# Mutational analysis of a minibinder against a Flavobacteriales CAP domain-containing protein

A loop phenylalanine, flanked by polar residues, distinguishes the binding site on the target, a CAP domain-containing protein from Flavobacteriales. All structures and outcomes here come from computational prediction rather than measurement.

Target sequence: MSVKNLLWTLSVVFSLAITSCSSEDSVSEKTEISLKTYQYTNTELDLMDRINQYRAGKGLPNLQQIEHVSYKAYEHNLFMIENNQVSHQNFENRSNHLRQALPASRVGENIAYNFQSNNGVLNAWLASEGHAKNIEGDFTHFGISISTDSNGKKYYTNIFIKK

Starting 64-residue minibinder: MLEELLKEFGVNQLELDEENGLIIAYFFVEIDDDDDDDDEEYVLVVYYDYKKDEIKDVKLNRIA

Predicted complex (target, then binder):
């Protein structure tokens, strides 16, 4: 059995087991804003869990994940990969979209490039005052996307929101 | 080698990868570039093979 066939099978079964709880949340009242779903890898789930473990150790509430937030993070990863850059470019557009769609009153963003482990990413963000401020921030939800370019370099976008 | 880097830059963190015989050291480094984004930072990552006493790899990572 190939790894591709196994991943397909697990994705279908996992989606069926989860969709009974989450399919209602994809509905938008307005036809001009459509919320996207997102399929998480184990690595993405692990990083989100590590962030919440850190927050719990600080006495902070857990952040709840929103698939659409991870989808917007994924779009930014693709932009960075396509343009061979690491930046917050177009953050105002992503932020304005999330403020309207979810809605959200506050949006923060952390980016990482070329790390080999989630522990490395998280510890680097925590050692940086500005990035640690987002992780410890007064947010309610978040989403992460981890994308790999054709050279094997990983791009991490983590978006935080306050609903 | 690694000890000299630890003394010069100050280690941000260390990881131990016993399976591969590596110590992984992370250093925040100041790189003077013309980018005004104050959230952007560079992280030098050194992969040290402690069984062979040699640096196996060095990578430059970024956070923004």
């Amino acid at each position: 059995m190939s790894v591709k066939n196994l991943l397909w099978t697990l994705s279908v079964v996992f989606s069926l087991a989860i969709t009974s709880c989450s399919s209602e949340d994809s509905v938008s009242e307005k036809t001009e804003i459509s919320l996207k779903t997102y399929q998480y890898t184990n690595t993405e789930l692990d990083l989100m869990d590590r962030i919440n473990q850190y927050r719990a150790g600080k006495g902070l509430p857990n952040l709840q994940q929103i698939e659409h937030v991870s989808y917007k993070a994924y779009e930014h990863n693709l932009f960075m990969i396509e343009n061979n850059q690491v930046s917050h470019q177009n953050f105002e557009n992503r932020s304005n979209h999330l403020r309207q769609a979810l809605p959200a009153s506050r949006v923060g963003e952390n980016i990482a490039y070329n790390f080999q482990s989630n522990n490395g990413v998280l510890n680097a963000w925590l050692a940086s005052e500005g990035h640690a401020k987002n992780i410890e921030g007064d947010f309610t939800h978040f989403g992460i996307s981890i994308s790999t370019d054709s050279n094997g370099k990983k791009y991490y976008t983590n978006i935080f929101i306050k609903k | 080698m690694l000890e000299e880097l630890l003394k010069e830059f100050g280690v941000n963190q260390l990881e131990l990868d016993e399976e591969n015989g590596l110590i992984i050291a992370y250093f925040f480094v100041e790189i003077d570039d013309d980018d005004d984004d104050d959230d952007e930072e560079y992280v030098l990552v050194v992969y040290y093979d402690y069984k062979k006493d040699e640096i196996k790899d060095v990578k430059l990572n970024r956070i923004a």

The binder's fourth strand pairs with the target backbone at Ile111 and Tyr113, while its sheet covers that phenylalanine, Phe115, and a neighbouring helix. Each design mutates the working design, the best binder so far, which is initially the starting sequence.

(1) As a variant of the working design, the binder with Asn12 to Ser, Glu15 to Phe, Glu41 to Arg and Leu60 to Glu is predicted to bind much more weakly. Glu15 and Glu41 originally hydrogen-bond to target Asn119 and Ser128. Losing these bonds may contribute, but the variant cannot be placed reliably.

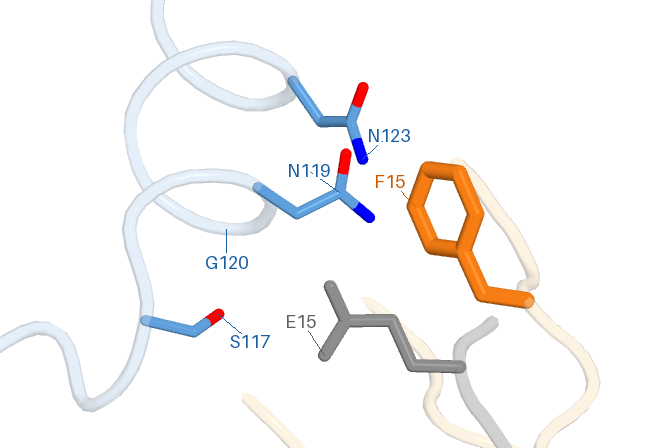
Glu15 to Phe, with the old side chain gray, the new one orange, and target Ser117, Asn119, Gly120 and Asn123 blue. Only one of the repeated predictions is pictured each time, with dashes for its possible hydrogen bonds; the discussion ignores those that don't recur across predictions.

(2) The Ile63 to Tyr variant is predicted to bind less avidly than the working design. Ile63 occupies a pocket formed by target Ala112, Phe115, Ala124, Trp125 and His131. Tyrosine may be too large or polar for it, although the new binding geometry is uncertain.

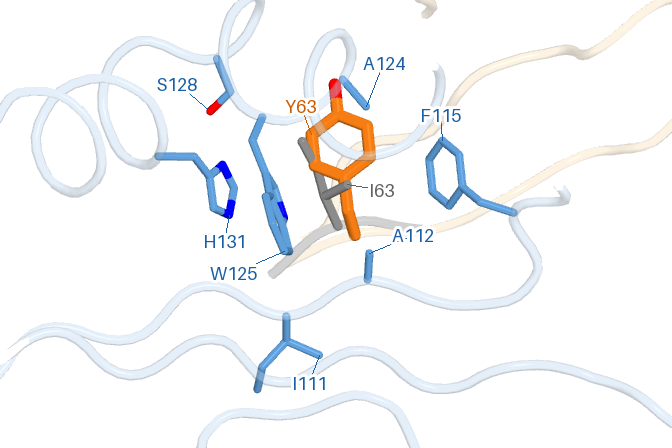
Ile63 to Tyr, with target Ala112, Phe115, Ala124, Trp125 and His131.

(3) For Tyr26 to His, Tyr47 to Trp, Leu60 to Gln and Asn61 to Tyr, predicted binding is much lower. In the working design, Tyr26 rests against target Phe115 and Gly120, and Asn61 hydrogen-bonds to target Asn114. The mutations may disturb this patch, but no dependable complex emerges to show how.

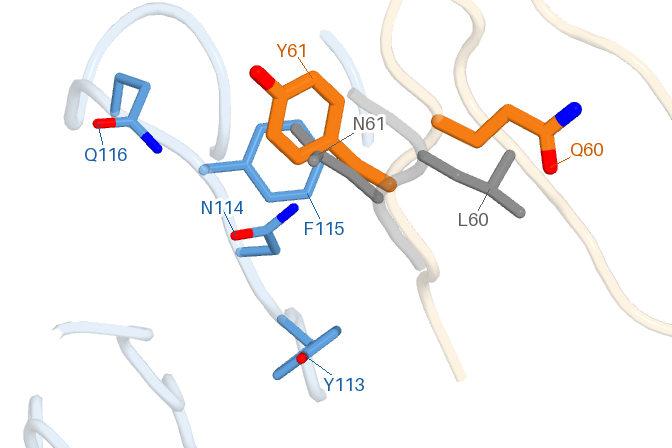
Asn61 to Tyr and Leu60 to Gln, with target Tyr113, Asn114, Phe115 and Gln116.

(4) In this model, Gln13 to Ser, Phe28 to Tyr, Asn61 to Glu and Ile63 to Leu appear to leave the binder much worse at binding. Gln13 and Phe28 originally meet the target helix around Asn123 and Ala124, and Ile63 fills the pocket. With the new contacts unresolved, no single mutation can be blamed.

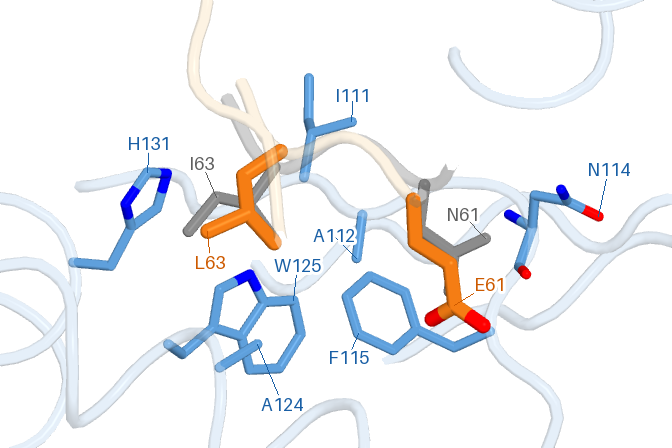
Ile63 to Leu and Asn61 to Glu, with target Asn114, Phe115 and Trp125.

(5) Leu60 to Asn yields a binder expected to grip the target far less firmly. Leu60 bonds to target Asn114 only through its backbone, so the contacts do not explain the loss. Asparagine generally favors strands less than leucine and might unsettle the fourth strand, but the variant's placement is uncertain.

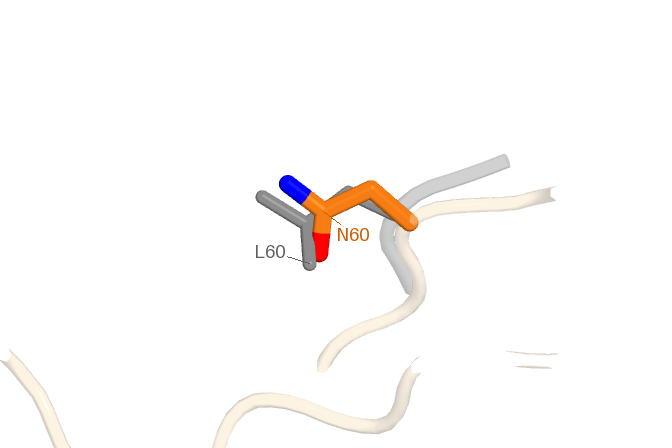
Leu60 to Asn, with no target residue close enough to draw.

(6) Introducing Tyr26 to Phe, Asn61 to Asp, Ile63 to Thr and Ala64 to Val greatly lowers predicted affinity. The backbone of Ala64 originally bonds to target His88, Ile111 and His131. Valine might crowd this site and threonine might suit the adjacent pocket poorly, though no reliable structure supports either inference.

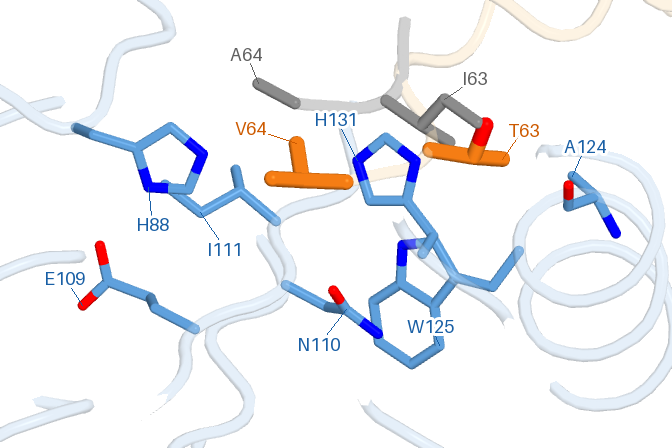
Ala64 to Val and Ile63 to Thr, laid onto the earlier design's pose, with target His88, Ile111, Trp125 and His131.

(7) The binder carrying Gln13 to Arg, Asp39 to Thr, Glu41 to Leu and Ile63 to Tyr is predicted to be weaker than the working design. It gives up the glutamate that bonds to target Ser128, and its new contacts are unclear. Tyr63, unfavorable alone, could account for the decline.

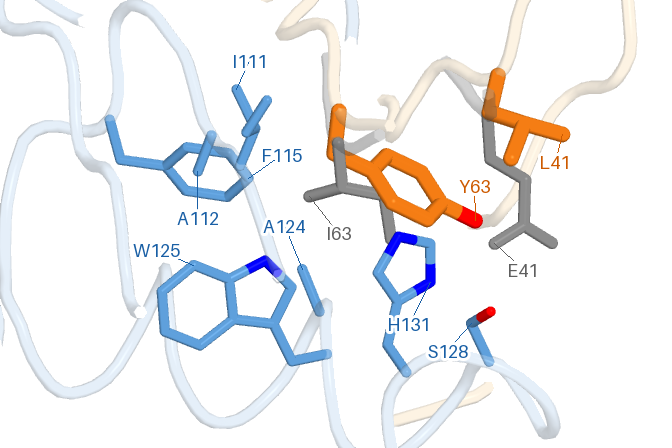
Ile63 to Tyr and Glu41 to Leu, with target Phe115, Trp125, Ser128 and His131.

(8) The variant with Arg62 to Trp and Ala64 to Asn is expected to bind far less avidly. Both original residues pair with the target backbone, at Tyr113 and Ile111 respectively. Bulkier side chains may disrupt that pairing, although the model settles on no clear arrangement.

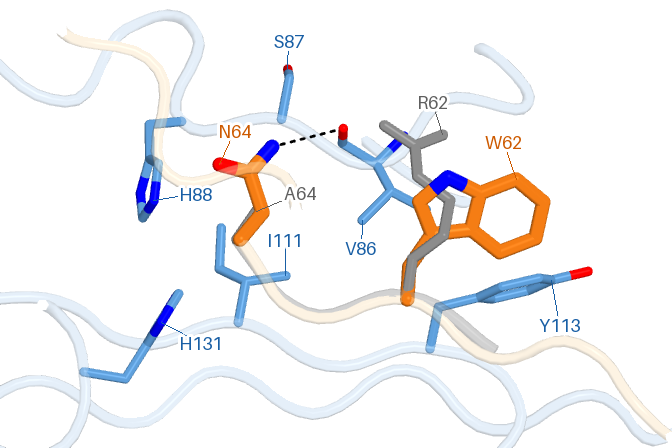
Ala64 to Asn and Arg62 to Trp, with target Val86, His88, Ile111 and Tyr113.

(9) For Asn12 to Ile, Glu41 to Thr, Leu60 to Asn and Asn61 to Tyr, computed binding is much lower. Side chains that bond to target Ser128 and Asn114 are replaced, and their successors cannot be located reliably. Design 5 suggests that Asn60 alone could suffice for the loss.

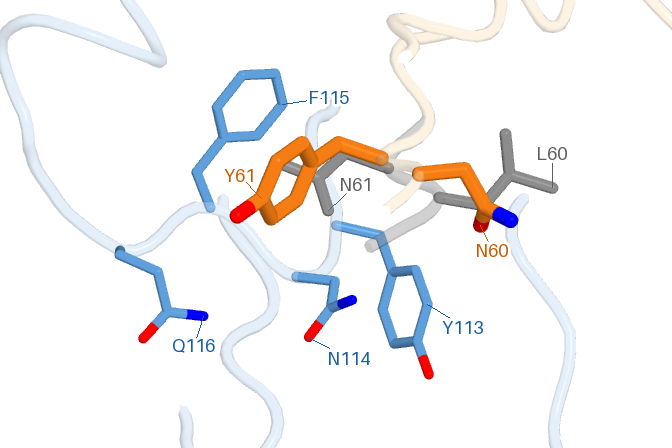
Asn61 to Tyr and Leu60 to Asn, with target Tyr113, Asn114 and Phe115.

(10) In this model, Gln13 to Glu and Asn61 to Glu appear to leave binding much worse. The original amides hydrogen-bond to target Asn123 and Asn114. Carboxylates are costlier to bury, which may matter here, but the resulting complex is too uncertain to tell.

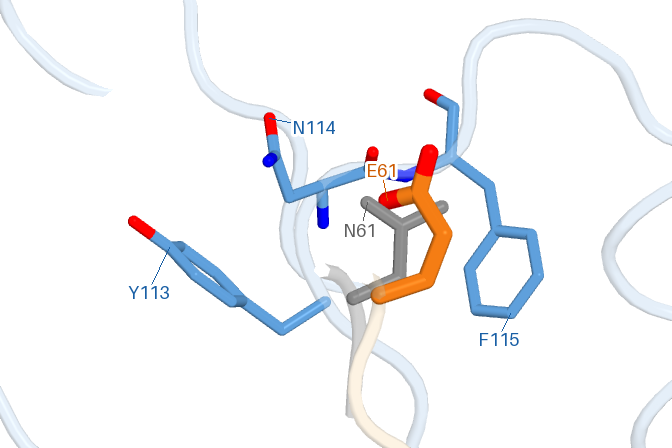
Asn61 to Glu, with target Tyr113, Asn114 and Phe115.

(11) Lys59 to Gln with Arg62 to Lys yields a binder predicted to grip the target far more firmly. On the fourth strand, Lys59 lies against target Gln116 and near the like charge of target Lys153, whereas neutral Gln59 hydrogen-bonds to target Asn114. Lys62 keeps arginine's contacts with target Val86 and Tyr113. Relief of repulsion is a plausible cause, although neither mutation is tested alone. Both enter the working design.

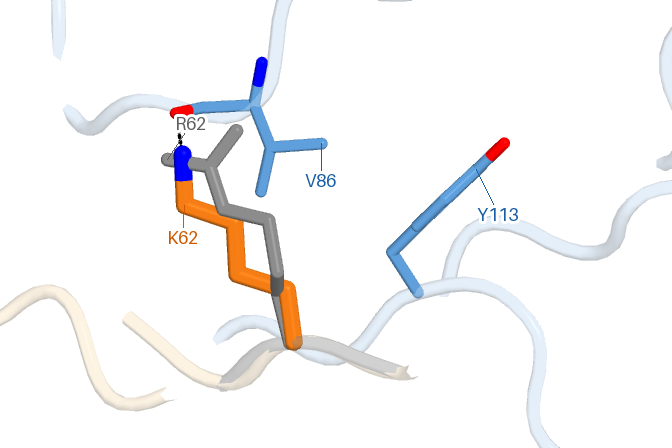
Arg62 to Lys, with target Val86 and Tyr113.

(12) Introducing Gln13 to Phe raises predicted affinity. This first-strand position loses its hydrogen bond to target Asn123, but the ring still lies against that residue and also reaches Ala124. Broader nonpolar coverage of the helix apparently outweighs the bond. Phe13 is carried forward.

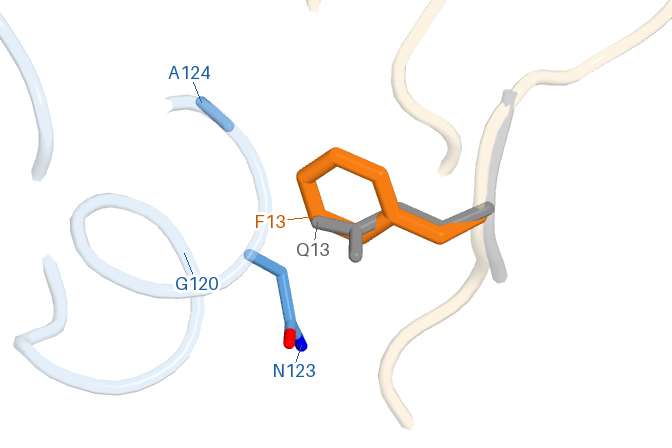
Gln13 to Phe, with target Gly120, Asn123 and Ala124.

(13) With Glu15 to Asn and Ala64 to Arg, the variant is a much weaker binder by prediction. Position 15 trades a hydrogen bond to target Ser117 for one to Asn119. Arg64 keeps the backbone bonds and reaches target Val86 and Ser87, but loses alanine's close fit against Ile111. Binder Glu41 also gains a bond to target His131, so the contacts do not readily explain so large a loss.

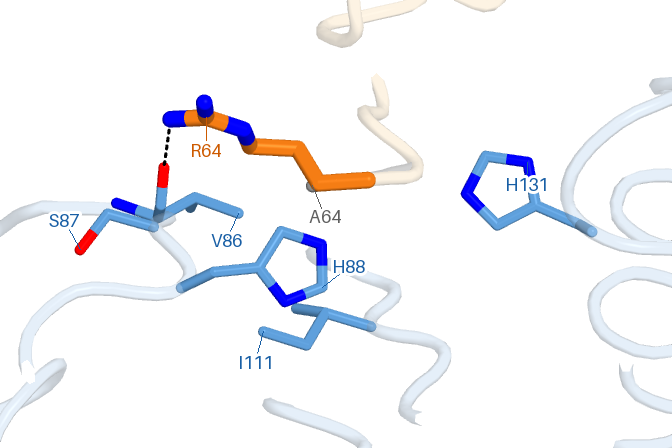
Ala64 to Arg, with target Val86, Ser87, His88, Ile111 and His131.

(14) The variant with Asn12 to Glu, Glu18 to Lys, Glu40 to Leu and Asn61 to Ala is predicted to bind more avidly. Glu12 gains contact with target Ala127, and loop residue Leu40 settles against target Val86, which glutamate only grazes. Lys18 makes no lasting contact. Ala61 stays against target Asn114 and Phe115 without asparagine's hydrogen bonds, suggesting that added packing can compensate for them. All four mutations join the working design.

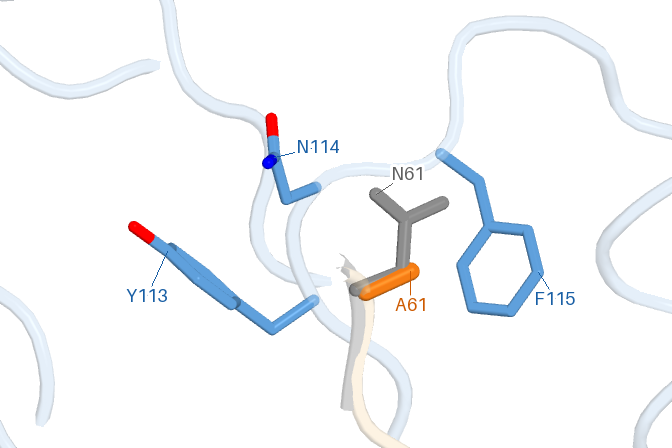
Asn61 to Ala, with the old binder laid onto the new pose beside target Tyr113, Asn114 and Phe115.

(15) For Phe13 to Trp, Ile31 to Glu, Leu60 to Val and Lys62 to Arg, predicted binding is lower. Positions 13, 60 and 62 keep their target partners, and loop position 31 has no consistent partner either way. Binder Glu12 loses target Ala127, but the contacts otherwise offer little explanation.

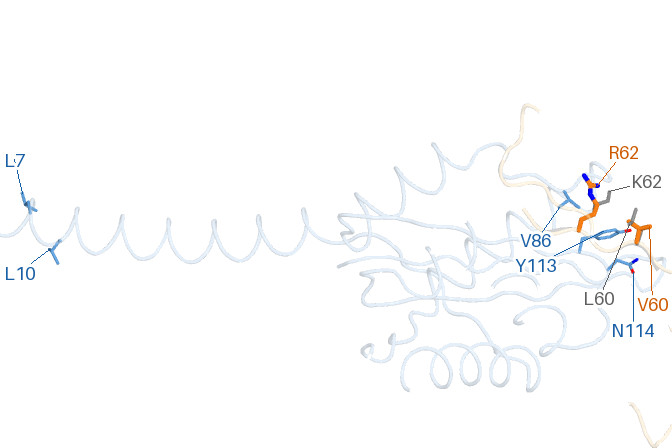
Lys62 to Arg and Leu60 to Val, with target Val86, Tyr113 and Asn114.

(16) In this model, Phe13 to Ala, Gln59 to Lys, Lys62 to Arg and Ala64 to Ser appear to leave the binder much worse at binding. Ala13 no longer reaches target Gly120 or Ala124, and Lys59 forfeits glutamine's bonds to target Asn114 and Lys153. Position 62 loses target Val86, and Glu12 loses target Ala127. A new bond from Ser64 to target His88 seems insufficient to offset these losses.

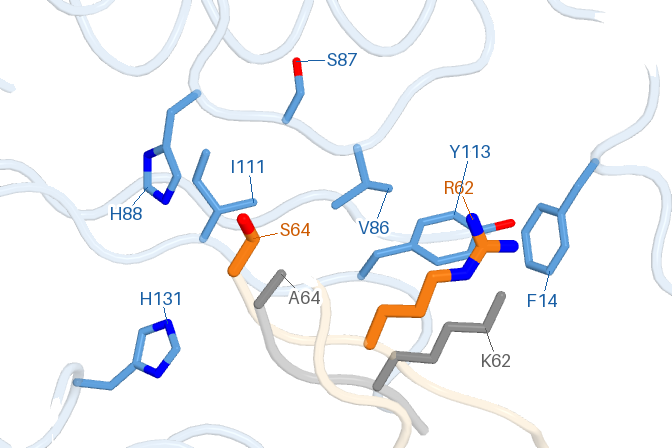
Ala64 to Ser and Lys62 to Arg, with target Val86, His88, Ile111, Tyr113 and His131.

(17) Asp32 to Glu yields a binder expected to grip the target about as firmly as the working design. Neither acidic side chain engages the target consistently from this loop, which fits the neutral result. Asp32 is retained.

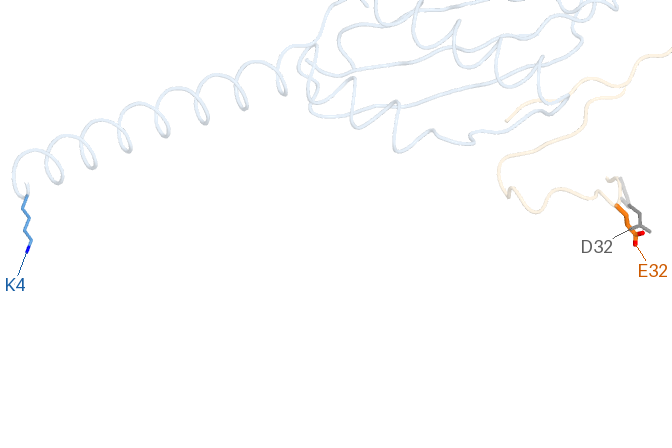
Asp32 to Glu, with target Lys4.

Design 14 is the best overall, with a confidently modelled interface and far better predicted binding than the start. It carries Asn12 to Glu, Gln13 to Phe, Glu18 to Lys, Glu40 to Leu, Lys59 to Gln, Asn61 to Ala and Arg62 to Lys.

Final sequence: MLEELLKEFGVEFLELDKENGLIIAYFFVEIDDDDDDDDLEYVLVVYYDYKKDEIKDVQLAKIA

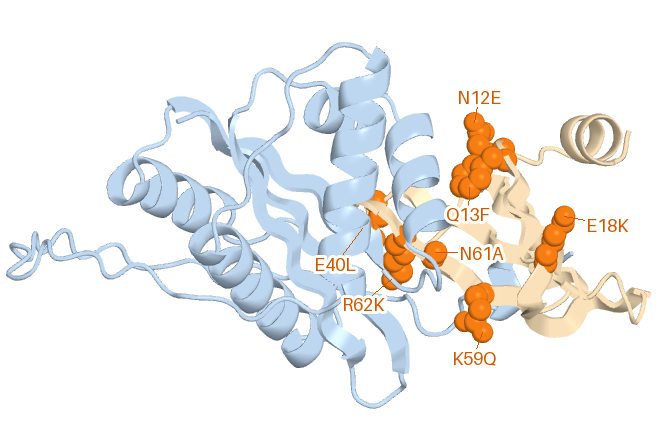
The final complex, with the target pale blue, the binder pale orange and side chains that differ from the start as orange spheres.

The predictions favor a binder whose fourth strand pairs with target Tyr113 and Ile111 through positions 62 and 64. Along that strand, the preferred residues are a neutral hydrogen-bonding glutamine at 59 near target Lys153, leucine at 60, small alanines at 61 and 64, lysine at 62, and isoleucine at 63 in the pocket beside target Phe115. Elsewhere, aromatic rings at binder positions 13, 26 and 28 cover the target helix, Leu40 meets target Val86, and Glu15 and Glu41 bond to target serines.

The predictions disfavor Asn60 and Tyr63 in the binder, each tested alone. Evidence from combined mutations also argues, less directly, against positive charge at 59, acidic or aromatic residues at 61, and side chains larger than alanine at 64.